# Substitutions in a minibinder against a Ruminococcus WG repeat-containing protein

The target is a WG repeat-containing protein from Ruminococcus.

Target sequence: MVKNIKLHKNALYINDELITFDFDIDTLIVMDDKIIVLLDIPYDSSELDNIYAVNLSGKIIWRIEKVAKKFPKLRHDPYAGISMLDDKLLARQFYGQRYLIDPATGKIIERYTVGRDW

Starting binder: SYKMTEEEEKEFLLDFLKLIVKRFYYLFKKLKDKEEKLKVIYNTLKKKGFTEEEIKFVIEEAKKRL

In silico complex, binder last:
Amino acid sequence: MVKNIKLHKNALYINDELITFDFDIDTLIVMDDKIIVLLDIPYDSSELDNIYAVNLSGKIIWRIEKVAKKFPKLRHDPYAGISMLDDKLLARQFYGQRYLIDPATGKIIERYTVGRDW
Amino acid sequence: SYKMTEEEEKEFLLDFLKLIVKRFYYLFKKLKDKEEKLKVIYNTLKKKGFTEEEIKFVIEEAKKRL
Repeated sequence: MVKNIKLHKNALYINDELITFDFDIDTLIVMDDKIIVLLDIPYDSSELDNIYAVNLSGKIIWRIEKVAKKFPKLRHDPYAGISMLDDKLLARQFYGQRYLIDPATGKIIERYTVGRDW
Repeated sequence: SYKMTEEEEKEFLLDFLKLIVKRFYYLFKKLKDKEEKLKVIYNTLKKKGFTEEEIKFVIEEAKKRL
């Protein structure tokens, strides 16, 4: 399938399809069958979990699993970045919290921490 | 807290730059001078105990993004 992907602020154009988000897009990961989208949300946003998957028809197919529901005792920050680690999606928060995500479902597979003693 | 690879350290530093920019969102909207924004970033990193080499890396990236 031929992909023509354009990004402008909060708008993502996939071929002739358009999808818009409530916030500007920070990062895209283009996969064969979908696009992973990290939104640039305010640090003090009341809505966290700022990662979505969009299919090539411009429809949201999942939002990342809620950290607060799965790990209710953890600190809750926006995600700062996304990348691929082997066949998993690596979602990073600011203070070294790392989440491995199943890119098919958006579910959290594993969590670990890197970095400093804060 | 454990050892990071060089690539992971760079990711961590750049994520921290994003944190600083987000935390000082309203201040950075008021500052017209790019150099004043860079001073805020420098001082914040210095206060948090980052090394001069780490700060230099972050400042060079901030120059591209600001």

All structures and binding changes here are computed predictions, not laboratory measurements.

## 1. L19Y

L19Y, applied to the starting design, yields a binder predicted to be equivalent to it. On helix 1, leucine lies against the target's aromatic Y43, F94 and Y95. Tyrosine keeps these neighbours and adds a hydrogen bond to Y95, without evident benefit. The starting design remains the current lead.

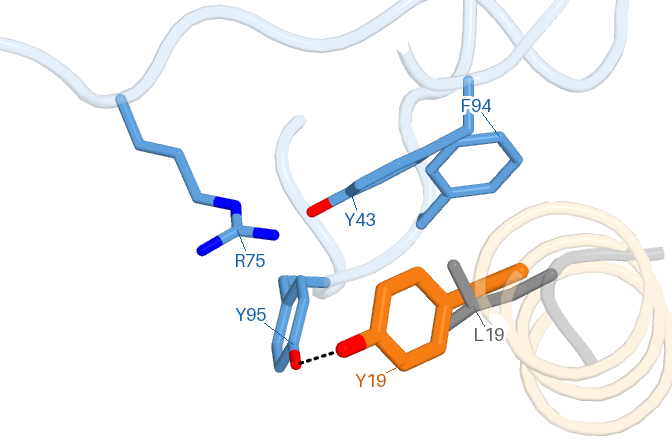
L19Y, with the old side chain gray, the new one orange, and target Y43, R75, F94 and Y95 blue. Each close-up shows one of several predicted models, with close polar atoms joined by dashes; the discussion ignores those that don't recur across predictions.

## 2. F50Y

The F50Y variant will presumably bind on par with the current lead, which stays. Binder F50, in a loop, rests against target R116 and W118. Tyrosine keeps only R116, and small contact shifts along helix 1 may offset the loss.

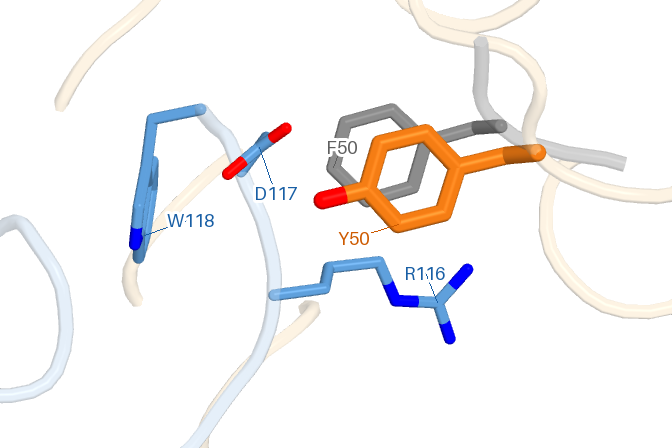
F50Y beside target R116, D117 and W118.

## 3. K18H

K18H is expected to weaken the complex and is dropped. Histidine preserves this helix 1 position's contacts with target A80 and F94, including the hydrogen bond to the A80 backbone, but loses the salt bridge to target D26. It is probably too short and too weakly charged to replace lysine.

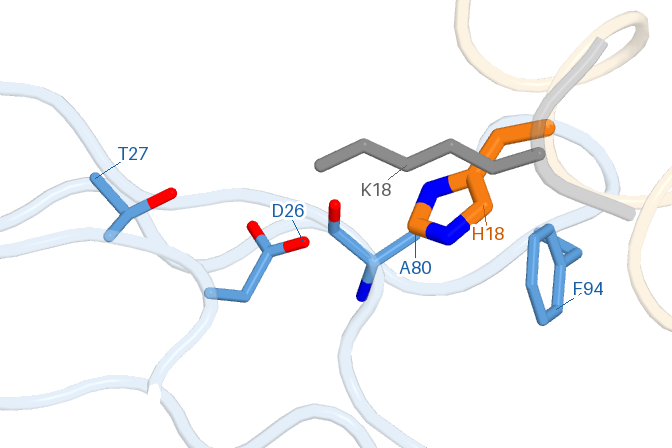
K18H near target D26, A80 and F94.

## 4. M4G and D15V

Predicted affinity with M4G and D15V declines from the current lead, so neither is kept. Glycine removes the N-terminal loop methionine's contacts with target V114 and G115, and binder Y2 also leaves V114. On helix 1, valine touches target R92 and F94 but gives up A80 and the R92 salt bridge. Either substitution could be responsible.

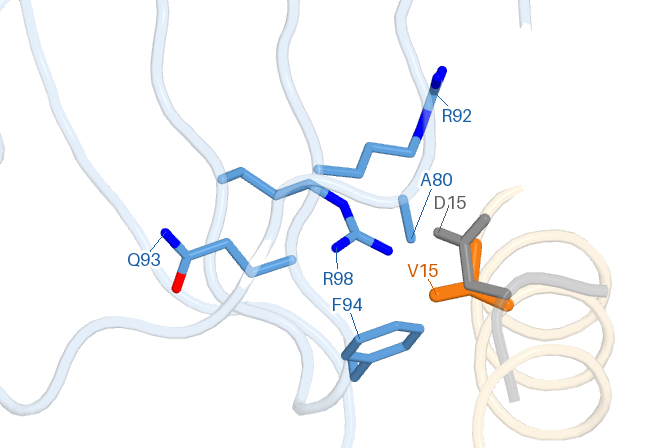
D15V among target A80, R92, F94 and R98.

## 5. V21T

Following V21T, the complex is modelled as about equally stable. Neither side chain at this helix 1 position makes lasting contact with the target, which probably explains why added polarity matters little. Valine stays.

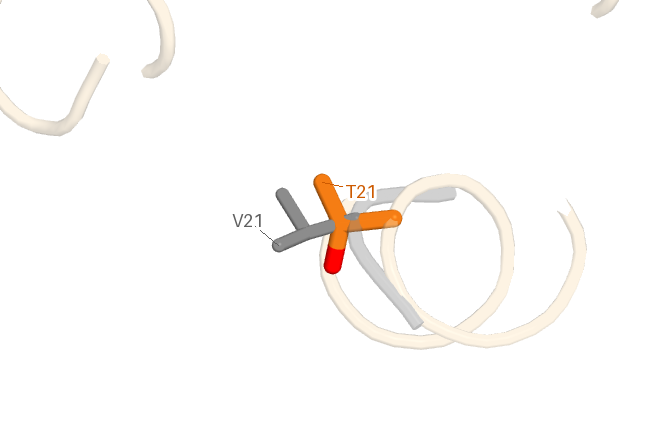
V21T, with no target residue near enough to draw.

## 6. E11Q

I'd call E11Q a predicted winner for binding, and it becomes the current lead. On helix 1, glutamate lies against target R92 and forms a salt bridge with it. Neutral glutamine keeps the contact without the bridge, while binder F12 gains target G115. Exposed salt bridges often contribute little because water competes for both charges, but the contacts do not clearly explain the gain.

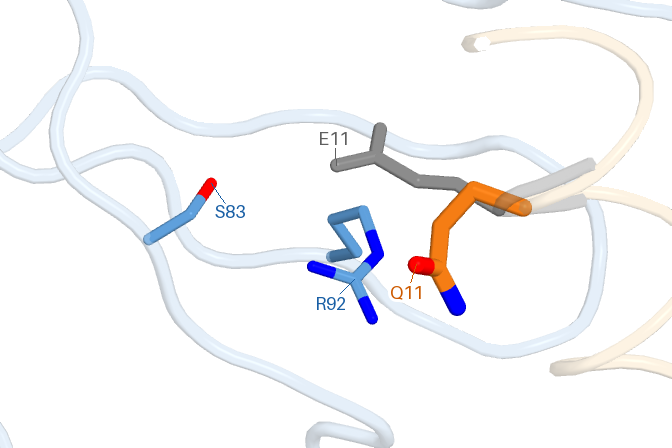
E11Q near target S83 and R92.

## 7. Q11D

Q11D, applied to the current lead, yields what is predicted to be a looser binder, so Q11 stays. Aspartate restores the salt bridge to target R92, while among other shifts binder K18 loses target F94. Both acids trail glutamine, suggesting that a neutral amide suits this position better, even beside an arginine.

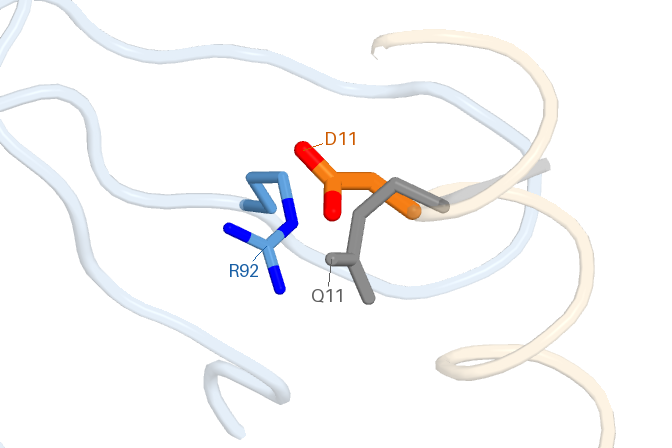
Q11D beside target R92.

## 8. F16D

The F16D variant will presumably bind far more weakly than the current lead and is discarded. Binder F16 extends from helix 1 to target Y95 and W118. With aspartate, the binder cannot be placed reliably, plausibly because burying a charge against these rings is costly.

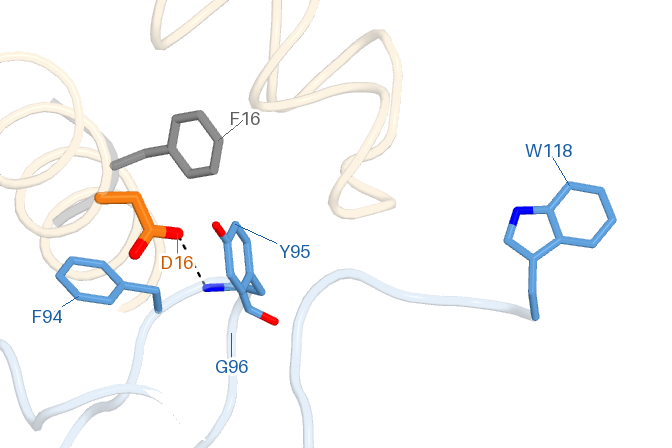
F16D with target F94, Y95 and W118.

## 9. E9Y

E9Y is expected to strengthen the complex and joins Q11 in the current lead. Glutamate, early in helix 1, has no persistent target partner, whereas tyrosine reaches target G115. Glycine leaves its backbone accessible, which may suit a flat ring. Binder F12 also gains target Y95, and binder K22 gains target P42 and Y43, although binder R23 loses Y43.

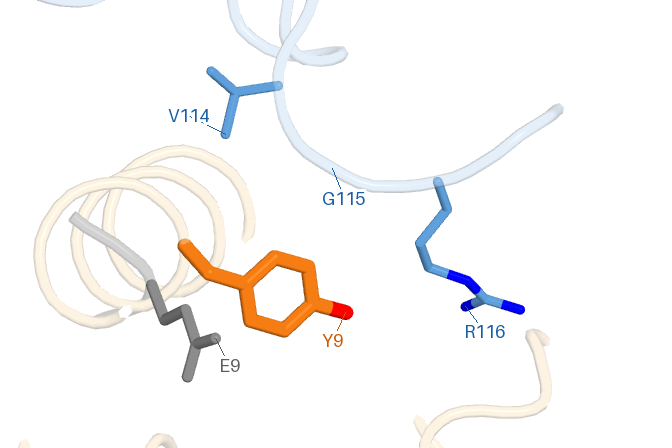
E9Y alongside target V114, G115 and R116.

## 10. G49K

Computed affinity with G49K shows no real departure from the current lead, which is retained. Glycine and lysine both only graze target R116 from this loop position. A new hydrogen bond between binder R23 and target Y95 brings no apparent advantage.

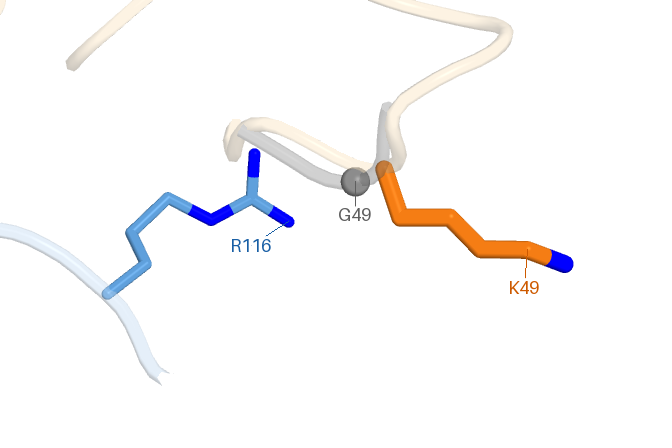
G49K near target R116.

## 11. F50M

Following F50M, the complex is predicted to be less stable, so F50 stays. Methionine still meets target R116 and W118, so the contacts alone do not explain the decline. Since tyrosine is tolerated here, a rigid aromatic ring may fit these flat groups better than a flexible chain.

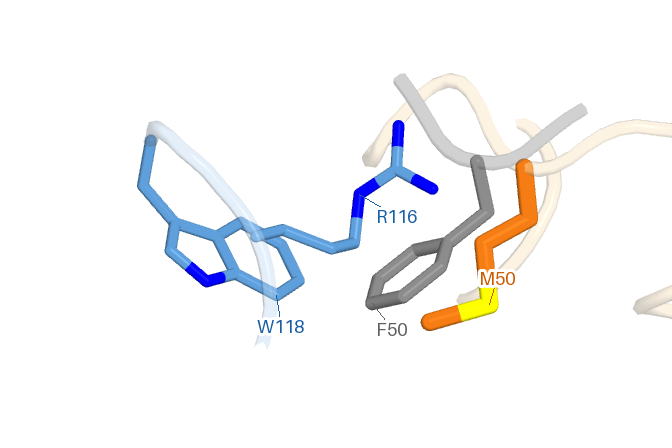
F50M beside target R116 and W118.

## 12. K22A

I'd call K22A neutral for predicted binding, and it is not carried forward. From helix 1, lysine forms a salt bridge with target D40, hydrogen-bonds to the I41 backbone, and touches P42 and Y43. Alanine keeps only Y43. Either those interactions add little, or binder R23 compensates through its new contacts with target Y43 and Y95.

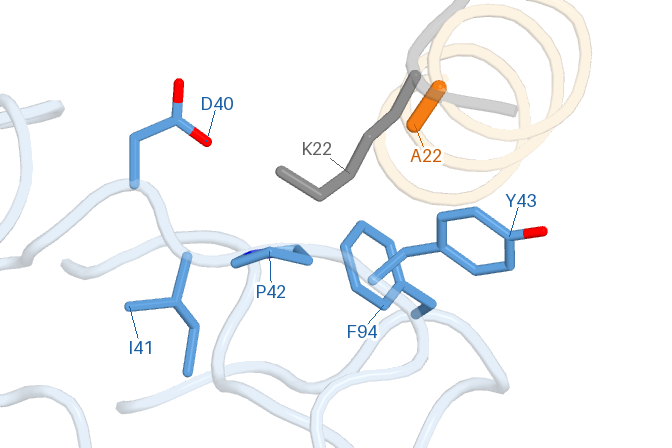
K22A facing target D40, I41, P42 and Y43.

## 13. F16M

F16M yields a binder modelled as equivalent to the current lead, which keeps F16. Methionine holds on to target Y95 but loses W118, while binder R23 and K48 gain contacts with target Y43 and Y95, respectively. Set beside F16D, this suggests that hydrophobic bulk matters more here than aromaticity.

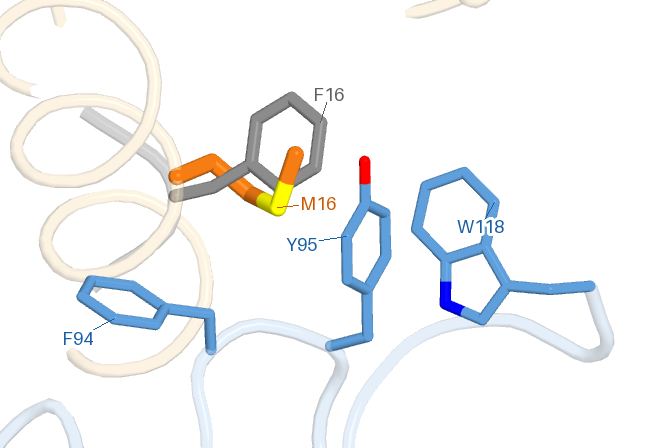
F16M near target F94, Y95 and W118.

## 14. K18Y and K22Y

The variant with K18Y and K22Y will presumably bind far more weakly than the current lead and is set aside. The lysines pair with target D26 and D40, salt bridges that tyrosines cannot form, though the variant's placement is too uncertain to read new contacts. The results for K18H and K22A point toward position 18, but a bulky ring at 22 could also interfere.

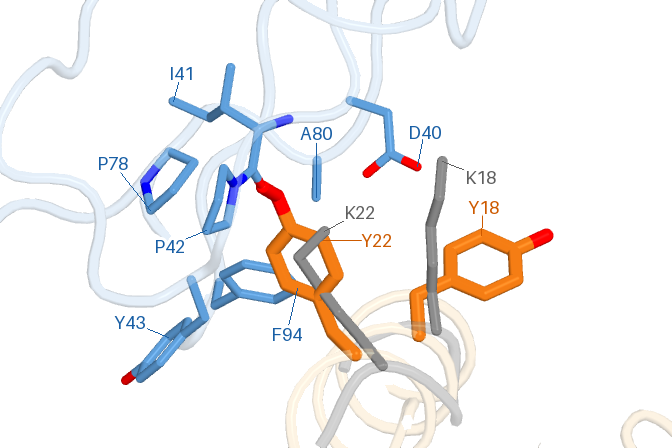
K18Y and K22Y with target D40, Y43, A80 and F94.

## 15. L19Y and G49K

Together, L19Y and G49K are expected to strengthen the complex, and both enter the current lead. Tyrosine keeps leucine's contacts with target Y43, F94 and Y95, and position 49 still only brushes target R116. Binder R23 gains target Y43, while binder K22 loses target P42.

Each substitution is neutral alone, although that comparison for L19Y uses a binder lacking Q11 and Y9. Small effects may add up, or the background may matter; the contacts do not settle it.

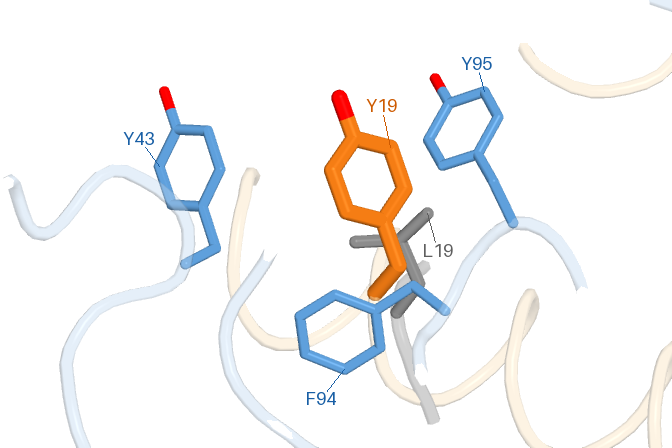
L19Y among target Y43, F94 and Y95.

## 16. D15V and Y19M

Predicted affinity with D15V and Y19M falls steeply from the current lead, which stands. There, binder D15 forms salt bridges with target R92 and R98, and binder Y19 meets the target's aromatic cluster. The variant removes both charge and ring and has no dependable binding geometry. D15V appears in both this decline and an earlier one, but never alone.

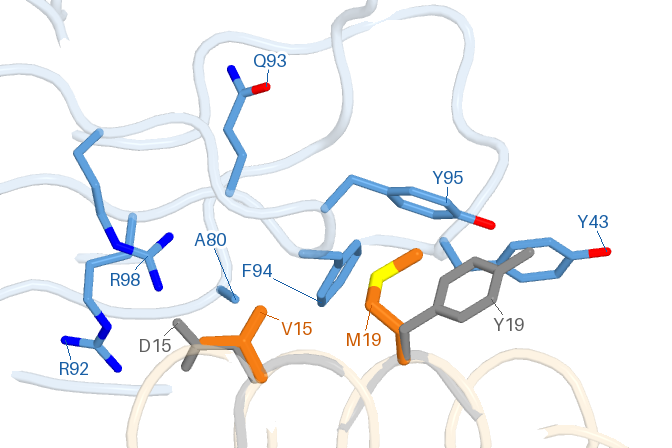
D15V and Y19M laid onto the earlier design's pose, near target Y43, R92, F94, Y95 and R98.

## 17. Y2L and D15Y

Following Y2L and D15Y, the complex is computed to be far less stable, and neither is kept. In the current lead, the loop residue Y2 lies against target Y112 and V114, while D15 pairs with the target arginines. The variant's contacts cannot be assigned reliably. Losing the aspartate is again a plausible cause, though the smaller side chain at position 2 may contribute.

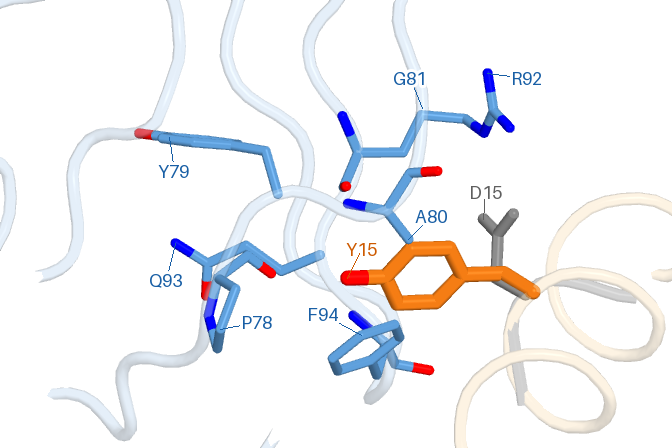
D15Y laid onto the earlier design's pose, near target A80, R92 and F94.

## 18. Y9L and F12R

I'd call Y9L with F12R a predicted loser by a wide margin, so the current lead stays. Binder Y9 covers target G115 and R116, and F12, also on helix 1, nestles among target Y95, G96, G115, R116 and W118. No trustworthy arrangement emerges for the variant. Arginine may be unwelcome in an aromatic site beside target R116, but its effect cannot be separated from the loss of Y9.

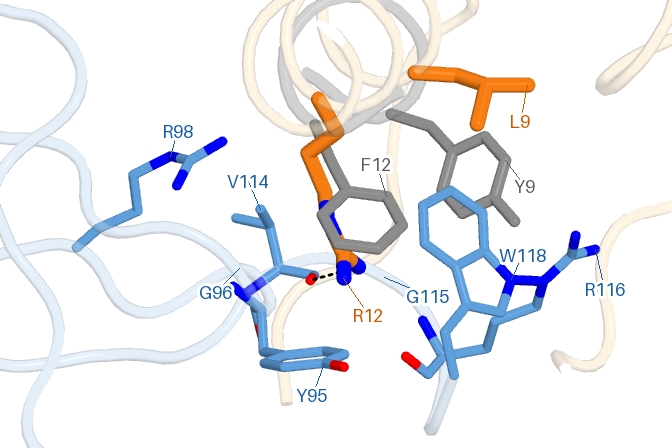
Y9L and F12R with target Y95, G115, R116 and W118.

## 19. K49Q

K49Q yields a binder predicted to match the current lead, so K49 stays. Like glycine and lysine, glutamine only skims target R116, suggesting that this loop position has little need for a charge.

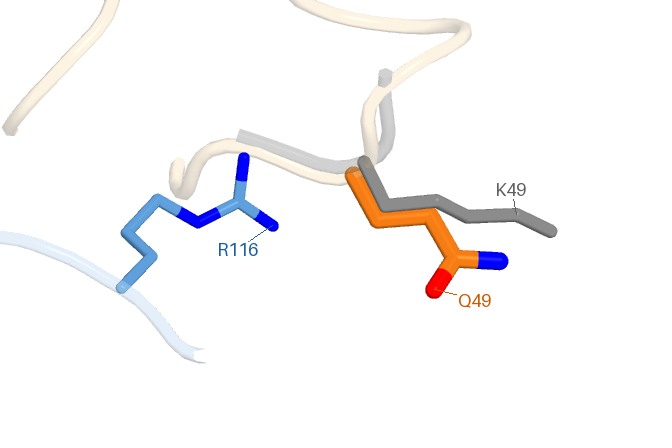
K49Q near target R116.

## The final design and what this target wants

The best design overall is variant 15, carrying E9Y, E11Q, L19Y and G49K. It is predicted to bind far better than the start, with a confidently modelled interface.

Final binder: SYKMTEEEYKQFLLDFLKYIVKRFYYLFKKLKDKEEKLKVIYNTLKKKKFTEEEIKFVIEEAKKRL

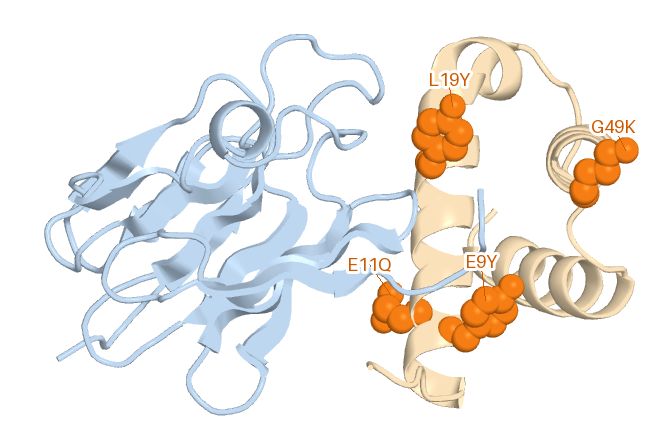
The final complex, with the target pale blue, the binder pale orange, and side chains that differ from the start as orange spheres.

The predictions favor a binder whose helix 1 presents large hydrophobic or aromatic side chains to the target's loops. Binder Y9 meets target G115 and R116, F12 and F16 meet target Y95 and W118, and Y19 meets target Y43, F94 and Y95. Methionine is tolerated at 16, and the advantage of Y19 appears only alongside K49. Outside the helix, position 50 prefers an aromatic ring to methionine, and binder Y2 and M4 cover the region around target V114.

Among polar binder residues, the predictions favor lysine at 18 for target D26, glutamine at 11, and probably aspartate at 15 for target R92 and R98, although that evidence comes only from paired substitutions. Positions 21 and 49 tolerate the changes tried, and 22 accepts alanine.

They argue against acids at 11, aspartate at 16, histidine at 18, tyrosines at both 18 and 22, and replacing the rings at 9 and 12 together.